# Editing a nanobody against a DUF2147 domain-containing protein

The target was a DUF2147 domain-containing protein from Bacteroidota, and the binder was a 118-residue nanobody (VHH). Nothing here was measured: the structures and binding outcomes alike were computed predictions.

Target sequence, possibly one domain of the protein: MFLSLYSLFLCLFFQTSNFEGKWVSVDDETGIEKSIISLYVQNDKLYGKIEKLLQDGDKGKVCTNCKGSEKNQPIEGLLILKGLTKDGDSWTDGTILDPANGKEYDCTLTLNGPSKLKVRGFIGFSFLGRTQVWKRLE

Starting design: QVKLEESGGGLVQAGGSLRLSCAASGRTSSLRSMGWFRQTPGKERELVAAIVLDNDTTHYADSVKGRFTISRDNAKSTVYLQMNSLKPEDTAVYYCAAAGPRRRGRYWGPGTQVTVSS

Structure prediction before any mutation:
Amino acid sequence: MFLSLYSLFLCLFFQTSNFEGKWVSVDDETGIEKSIISLYVQNDKLYGKIEKLLQDGDKGKVCTNCKGSEKNQPIEGLLILKGLTKDGDSWTDGTILDPANGKEYDCTLTLNGPSKLKVRGFIGFSFLGRTQVWKRLE
Amino acid sequence: QVKLEESGGGLVQAGGSLRLSCAASGRTSSLRSMGWFRQTPGKERELVAAIVLDNDTTHYADSVKGRFTISRDNAKSTVYLQMNSLKPEDTAVYYCAAAGPRRRGRYWGPGTQVTVSS
Repeated sequence: MFLSLYSLFLCLFFQTSNFEGKWVSVDDETGIEKSIISLYVQNDKLYGKIEKLLQDGDKGKVCTNCKGSEKNQPIEGLLILKGLTKDGDSWTDGTILDPANGKEYDCTLTLNGPSKLKVRGFIGFSFLGRTQVWKRLE
Repeated sequence: QVKLEESGGGLVQAGGSLRLSCAASGRTSSLRSMGWFRQTPGKERELVAAIVLDNDTTHYADSVKGRFTISRDNAKSTVYLQMNSLKPEDTAVYYCAAAGPRRRGRYWGPGTQVTVSS
């Protein structure tokens, strides 16, 4: 029976982190859905890229306050979560870029169930920061 | 690469005041925040106060609000903790701490004992 070998082979290539996929970022003060963020793991680090801005007034915006190679780049397509390392059930020791002010913050990600992502941005010590809850899109 | 050294600890009567200093030396330009923690034997180290070096935003534990003030020298990498209206419950080893970006940039001083007698 040759079908069993192909079934095992197909199952082996399906490996998805429960953090990977598309998430809707949500402003913690207004509840407005701001963007779709694609989270992915590459070389054991987690990254996040803005795939789409959801508000019509934000379409076409560039990161005027960003530094270096990110200055004046379109906010759609911008890499904002950078180089997080897996630490138990969390991803930490990386950064999040805020395109509105061009500043990078320390970042920790944790899950609250399968469909909610707690995104903590902070300055040095974790208590000096804010937490947003993003919603899984897929 | 960053060293922190505390000073100003000691024995003080309840109701009294002490001022702790923390001098940071080495590659301090990457530091983003500094603060004070304290620890009594058998307990976890707890936050007392912290300051963001970019804009001087401060944060205090509830147990010290109104009594303690964190500040820093405008020209030096030195942070101060003014401790007023001290209580016996404030007795602890006080540690200066500094944080840069990422986990690798976490630094601690050796600690200074504060003892508040009744």

Residues are numbered sequentially along each chain, not by an antibody scheme.

The starting design sat against a largely hydrophobic target loop running from Ile123 to Leu128. The binder's framework residues Phe37 and Leu47, with Ala50, Val52 and His59 of CDR2 and Ala97 and Ala99 of CDR3, made nonpolar contacts along it. From CDR1, Ser33 hydrogen-bonded to the backbone of target Ile123, and Arg32 to that of Glu104. Binder Asp54 paired with target Lys103, while Arg102, Arg103 and Arg106 of CDR3 reached the target's Asp87, Asp93, Asp106 and Gly124.

Each variant was made from the parent, the best design up to that point, and compared with it. Edits always refer to binder residues.

## 1. Val52Glu

The binder received Val52Glu, and the predicted outcome was a steep decline in binding. In the parent, this CDR2 valine lay against target Ile123. The variant could not be placed reliably on the target, so its contacts were unknown. A carboxylate is costly to bury beside an aliphatic side chain, which probably explained the loss.

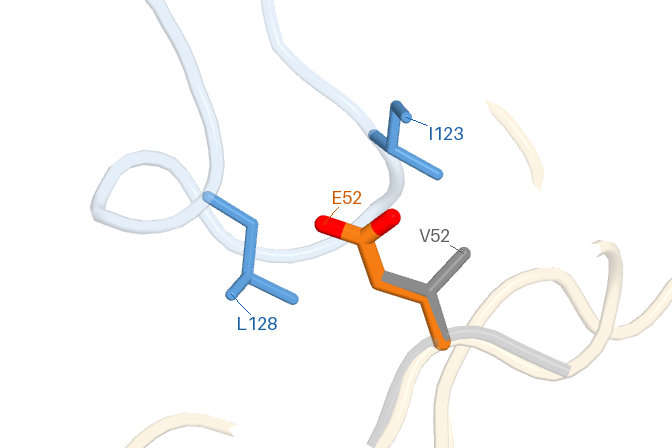
Val52Glu laid onto the parent's pose near target Ile123 and Leu128, with the old side chain in gray, the new one in orange and target residues in blue. Throughout, dashed lines are the polar contacts of just the one model drawn; the text counts only contacts that most of the models share.

## 2. Ala50Asp

Ala50Asp seemed, in the prediction, to diminish affinity sharply. The CDR2 alanine had nestled against target Phe127 and Leu128, and with aspartate no dependable binding arrangement emerged. Neither target side chain could offset a negative charge, so this spot likely needed something small and nonpolar.

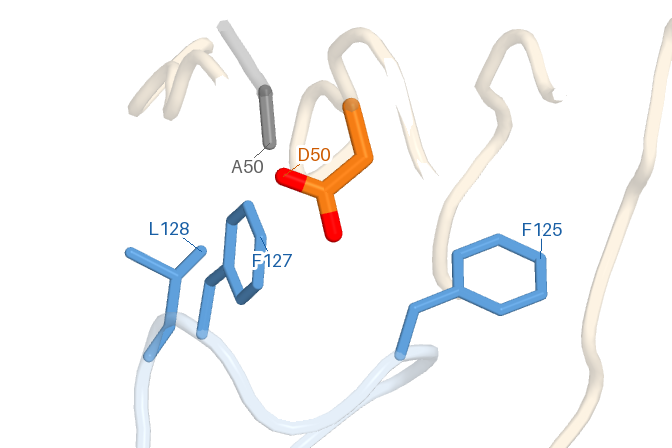
Ala50Asp with target Phe125, Phe127 and Leu128.

## 3. Ser33Leu + Met34Tyr

The binder was altered by Ser33Leu + Met34Tyr, and its modelled grip loosened greatly. In CDR1, Ser33 had bonded to the backbone of target Ile123 and touched Phe125, which Met34 only grazed. The variant's position on the target was uncertain. Leucine lacks serine's hydroxyl and both replacements added bulk, but the two effects could not be separated.

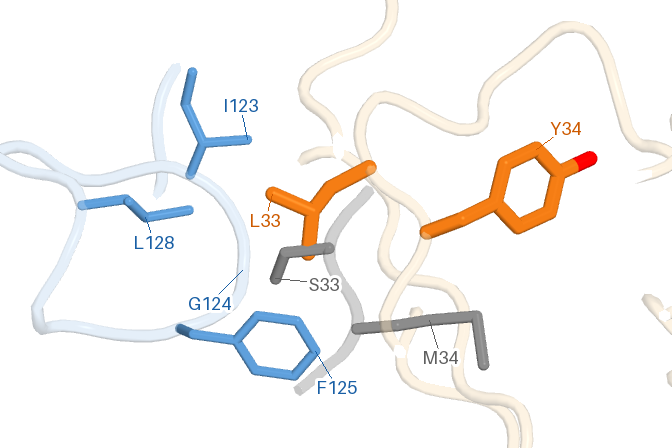
Ser33Leu + Met34Tyr with target Ile123, Gly124, Phe125 and Leu128.

## 4. Ser33Trp

For Ser33Trp, the direction of predicted binding was steeply downward, and no trustworthy complex was obtained. This showed that a change at position 33 alone could upset the interface. The serine sat within hydrogen-bonding distance of the target's main chain at Ile123, where an indole ring probably had no room.

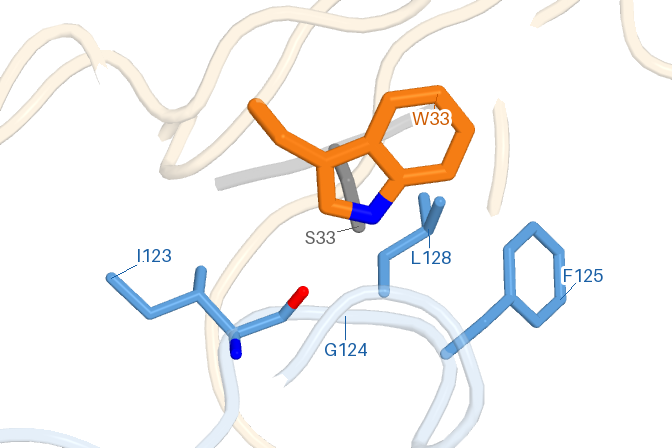
Ser33Trp with target Ile123, Gly124, Phe125 and Leu128.

## 5. Asp54Trp

The modelled interaction of the Asp54Trp variant gained strength over the parent. The CDR2 aspartate had formed a salt bridge with target Lys103. Tryptophan gave that up and instead lay across Lys103, Tyr105 and Ile123. Elsewhere, binder Arg106 gained a salt bridge with target Asp106.

A lysine's hydrocarbon stem, a tyrosine ring and an isoleucine together offer a good surface for an indole. Covering it was plausibly worth more than the original ion pair. This variant became the parent.

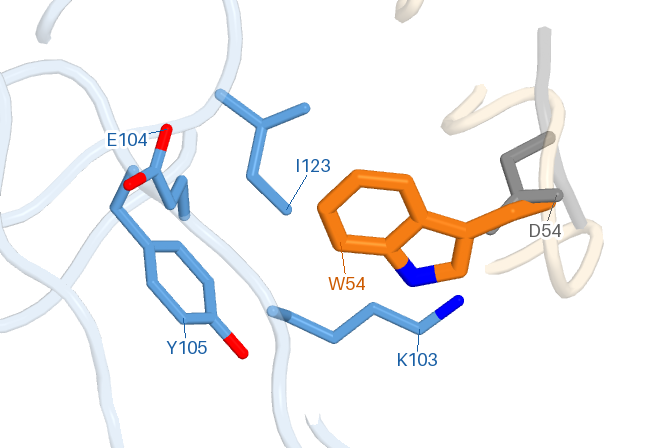
Asp54Trp with target Lys103, Glu104, Tyr105 and Ile123.

## 6. Ala50Tyr + Val52Pro

Ala50Tyr + Val52Pro was introduced into CDR2, and the computed result was a large decline in binding. The original residues had met target Phe127, Leu128 and Ile123, but the variant found no convincing placement. Tyrosine may have crowded the target loop, or proline may have distorted the binder's backbone. The paired edits left both possibilities open.

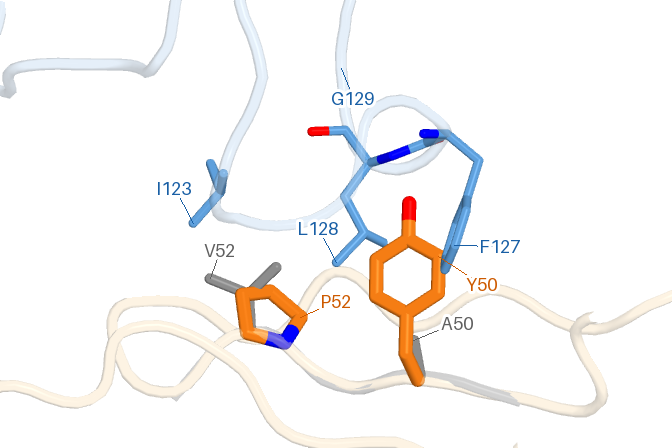
Ala50Tyr + Val52Pro laid onto the parent's pose near target Ile123, Phe127, Leu128 and Gly129.

## 7. Ser33Phe

Ser33Phe was predicted to weaken affinity severely, and its bound geometry remained unresolved. A phenyl ring might seem a match for the hydrophobic target loop, but serine's partner there was the polar backbone of Ile123. Phenylalanine could not supply that hydrogen bond and was probably too large as well.

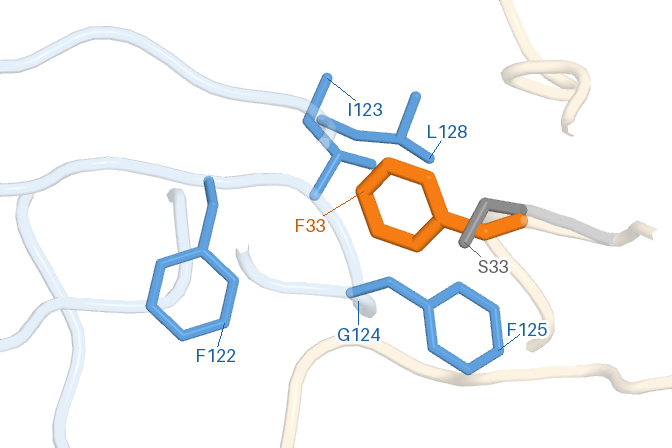
Ser33Phe laid onto the parent's pose near target Phe122, Ile123, Gly124, Phe125 and Leu128.

## 8. Arg102Asn + Arg103Leu

With Arg102Asn + Arg103Leu in CDR3, the binder's predicted hold became far looser. Both arginines had contacted target Asp93. Arg102 also bonded through its backbone to Asp106, while Arg103 made a salt bridge with Asp87 and a hydrogen bond with Thr92. The variant could not be positioned with confidence. Removing positive charge from this acidic patch was a likely cause, though neither edit was tested alone.

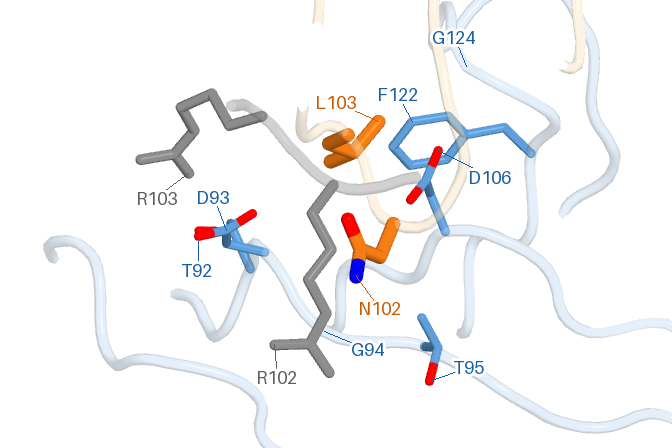
Arg102Asn + Arg103Leu laid onto the parent's pose near target Thr92, Asp93, Gly94, Thr95, Asp106, Phe122 and Gly124.

## 9. Ser33Tyr

Ser33Tyr sent computed binding sharply downward, with no reliable model of the complex. Tyrosine kept a hydroxyl, but carried it at the far end of a ring. It was presumably too distant from the binder's main chain to reproduce serine's bond to target Ile123.

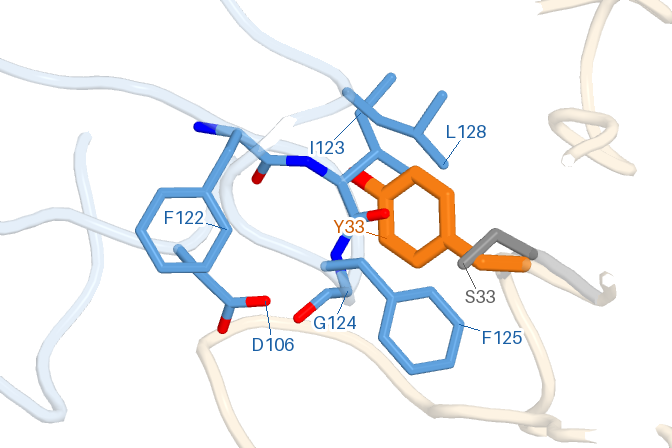
Ser33Tyr laid onto the parent's pose near target Asp106, Phe122, Ile123, Gly124, Phe125 and Leu128.

## 10. His59Ile

The His59Ile variant's predicted interaction lost strength against the parent. At this CDR2 position, isoleucine touched the same target residues as histidine had, Phe127 and Leu128. Farther away, binder Arg103 lost its hydrogen bond to target Thr92. The flat imidazole may have fitted better than a branched chain, but the local contacts did not explain the decline.

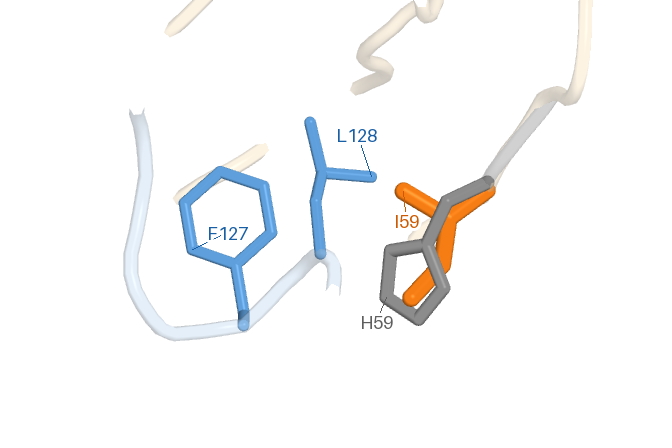
His59Ile with target Phe127 and Leu128.

## 11. Arg103Glu + Arg106Phe

The change to Arg103Glu + Arg106Phe brought a decline in predicted binding. Glu103 abandoned the arginine's contacts with target Asp87, Thr92 and Asp93, pairing instead with Arg120 and touching Phe122 and Ser126. Phe106 rested against target Phe125, where the arginine had bonded to Asp106 and the Gly124 backbone.

The whole binder shifted. Its Arg32 left target Glu104 and Ile123 for a salt bridge with Asp106, Ala50 moved from Phe127 to Phe125, and Trp54 reached Thr95. The new contacts apparently did not repay the loss of CDR3's ties to the acidic patch, although each edit's share was unknown.

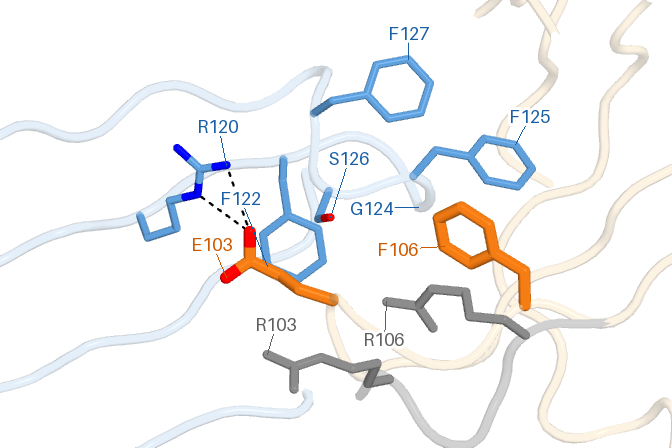
Arg103Glu + Arg106Phe, with the parent laid onto the new pose, near target Arg120, Phe122, Gly124, Phe125, Ser126 and Phe127.

## 12. Gly105Asn

Gly105Asn appeared to enhance predicted affinity. Neither residue made a persistent contact with the target, and the only change noted elsewhere was that binder Arg32 stopped touching target Ile123. The contacts therefore did not account for the gain. Replacing a flexible glycine might have steadied CDR3, but that remained conjecture. The variant became the parent, carrying Trp54 and Asn105.

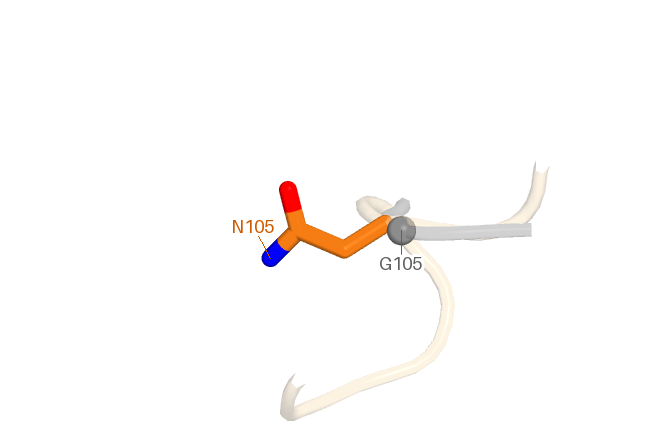
Gly105Asn, with no target residue close enough to be drawn.

## 13. Pro101Leu + Arg102Leu

The binder was altered by Pro101Leu + Arg102Leu, and its modelled grip tightened. Pro101 had only brushed target Asp106, whereas Leu101 lay against Thr95, Glu104, Tyr105 and Asp106. In this parent, Arg102 bonded to the backbone of target Lys82 but sat near the like-charged Lys45. Leu102 settled against Gly94 and Thr95 instead and kept the backbone hydrogen bond to Asp106. Binder His59 lost contact with target Leu128.

Broader coverage of the target's strands and relief of charge repulsion could both have helped, so the credit belonged to the pair. Arginine at 102 was evidently dispensable in this setting, which pointed tentatively to the loss of Arg103 in variant 8. Both leucines were carried into the new parent.

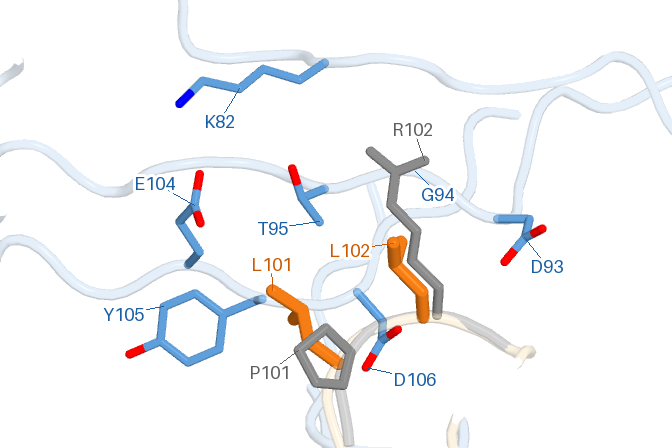
Pro101Leu + Arg102Leu with target Lys82, Asp93, Gly94, Thr95, Glu104, Tyr105 and Asp106.

## 14. Ala99Tyr

For Ala99Tyr, predicted binding went steeply downward. The CDR3 tyrosine still touched target Gly124 and Phe125, as alanine had. However, binder Phe37 lost target Phe127, and both Ala50 and Val52 lost Leu128. The larger ring probably acted as a wedge, lifting the rest of the target loop away from the binder.

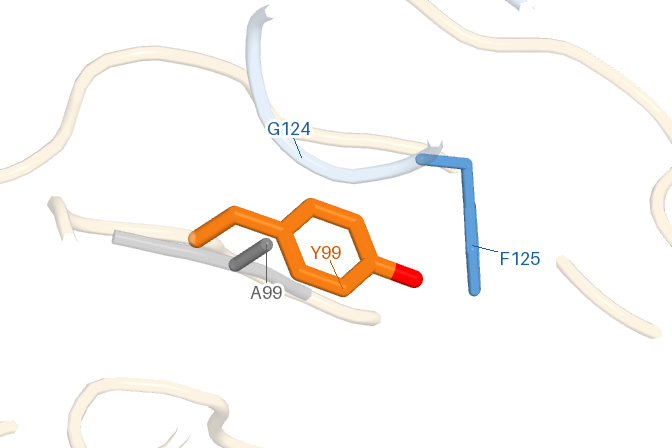
Ala99Tyr with target Gly124 and Phe125.

## 15. Arg32Gly

The computed interaction of the Arg32Gly variant was far weaker than the parent's, and its placement was uncertain. The CDR1 arginine had hydrogen-bonded to the backbone of target Glu104. Glycine had no side chain to reach that strand and may also have made CDR1 more mobile.

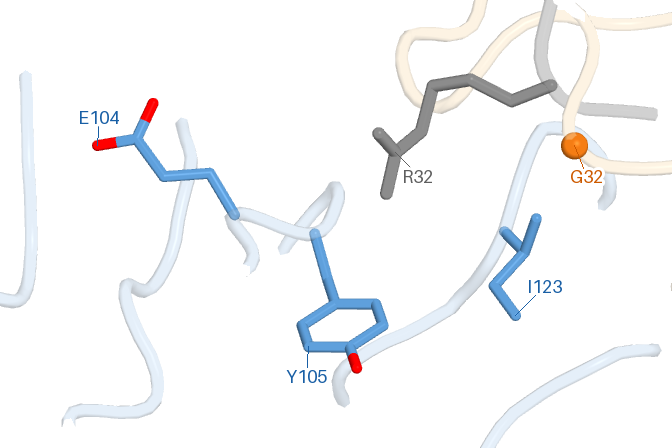
Arg32Gly with target Glu104, Tyr105 and Ile123.

## 16. Arg32Met

Arg32Met was made, and the outcome was a large predicted decline, without a credible bound arrangement. Methionine kept much of arginine's length but could not donate a hydrogen bond to target Glu104. Together with the glycine result, this suggested that the charged, hydrogen-bonding tip mattered more than simply filling the space.

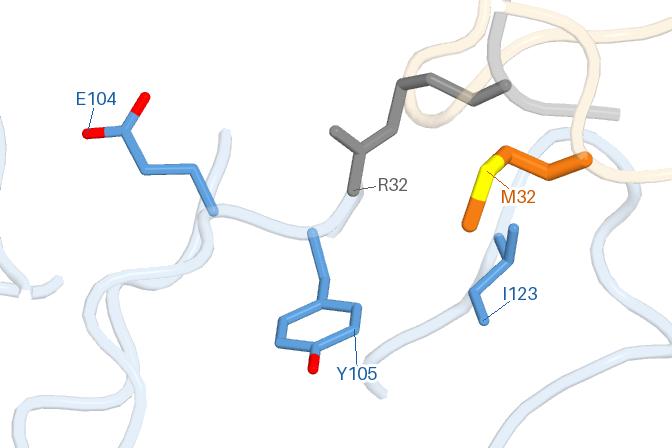
Arg32Met with target Glu104, Tyr105 and Ile123.

## 17. Ser33Asn

Ser33Asn was predicted to diminish affinity greatly, and the binder could not be seated reliably. Asparagine is polar and only modestly larger than serine, yet it fared poorly, as the aromatic residues had. The bond to the backbone of target Ile123 probably required serine's short reach and particular geometry.

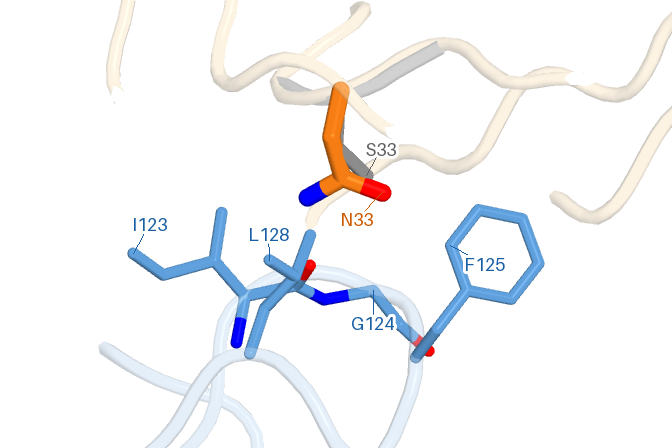
Ser33Asn laid onto the parent's pose near target Ile123, Gly124, Phe125 and Leu128.

## The resulting design

The best design was variant 13, carrying Asp54Trp + Pro101Leu + Arg102Leu + Gly105Asn. Its predicted binding was far better than that of the starting design, and its interface was modelled with confidence.

Final sequence: QVKLEESGGGLVQAGGSLRLSCAASGRTSSLRSMGWFRQTPGKERELVAAIVLWNDTTHYADSVKGRFTISRDNAKSTVYLQMNSLKPEDTAVYYCAAAGLLRRNRYWGPGTQVTVSS

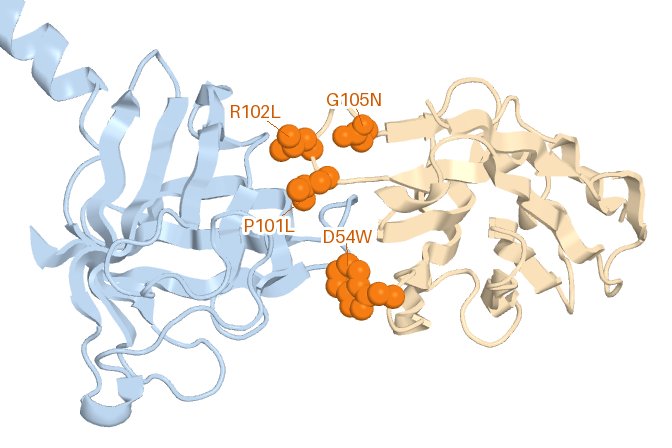
The whole final complex, with the target in pale blue, the binder in pale orange and the side chains that differ from the start as orange spheres.

## What this target wants from a binder

Around the target's Ile123 to Leu128 loop, the predictions favored a snug, uncharged surface: small residues at binder positions 50 and 99, valine at 52 and histidine rather than isoleucine at 59. Phe37, Leu47 and Ala97 completed that surface but were never varied. In CDR1, the predictions favored Ser33 and Arg32, which bonded to the target backbone at Ile123 and Glu104.

Larger hydrophobic side chains were favored along the target's strands: tryptophan at 54 over Lys103, Tyr105 and neighboring Ile123, and the leucine pair at 101 and 102 around Thr95. Toward the target's Asp87, Asp93 and Asp106, the models favored keeping binder Arg103 and Arg106, though these were only changed in paired edits. Asparagine at 105 was preferred to glycine for reasons that stayed unclear.

The predictions argued against acidic residues at 50 or 52, added bulk at 33 or 99, removing the polar tip at 32, and stripping CDR3 of the arginines that met the target's aspartates.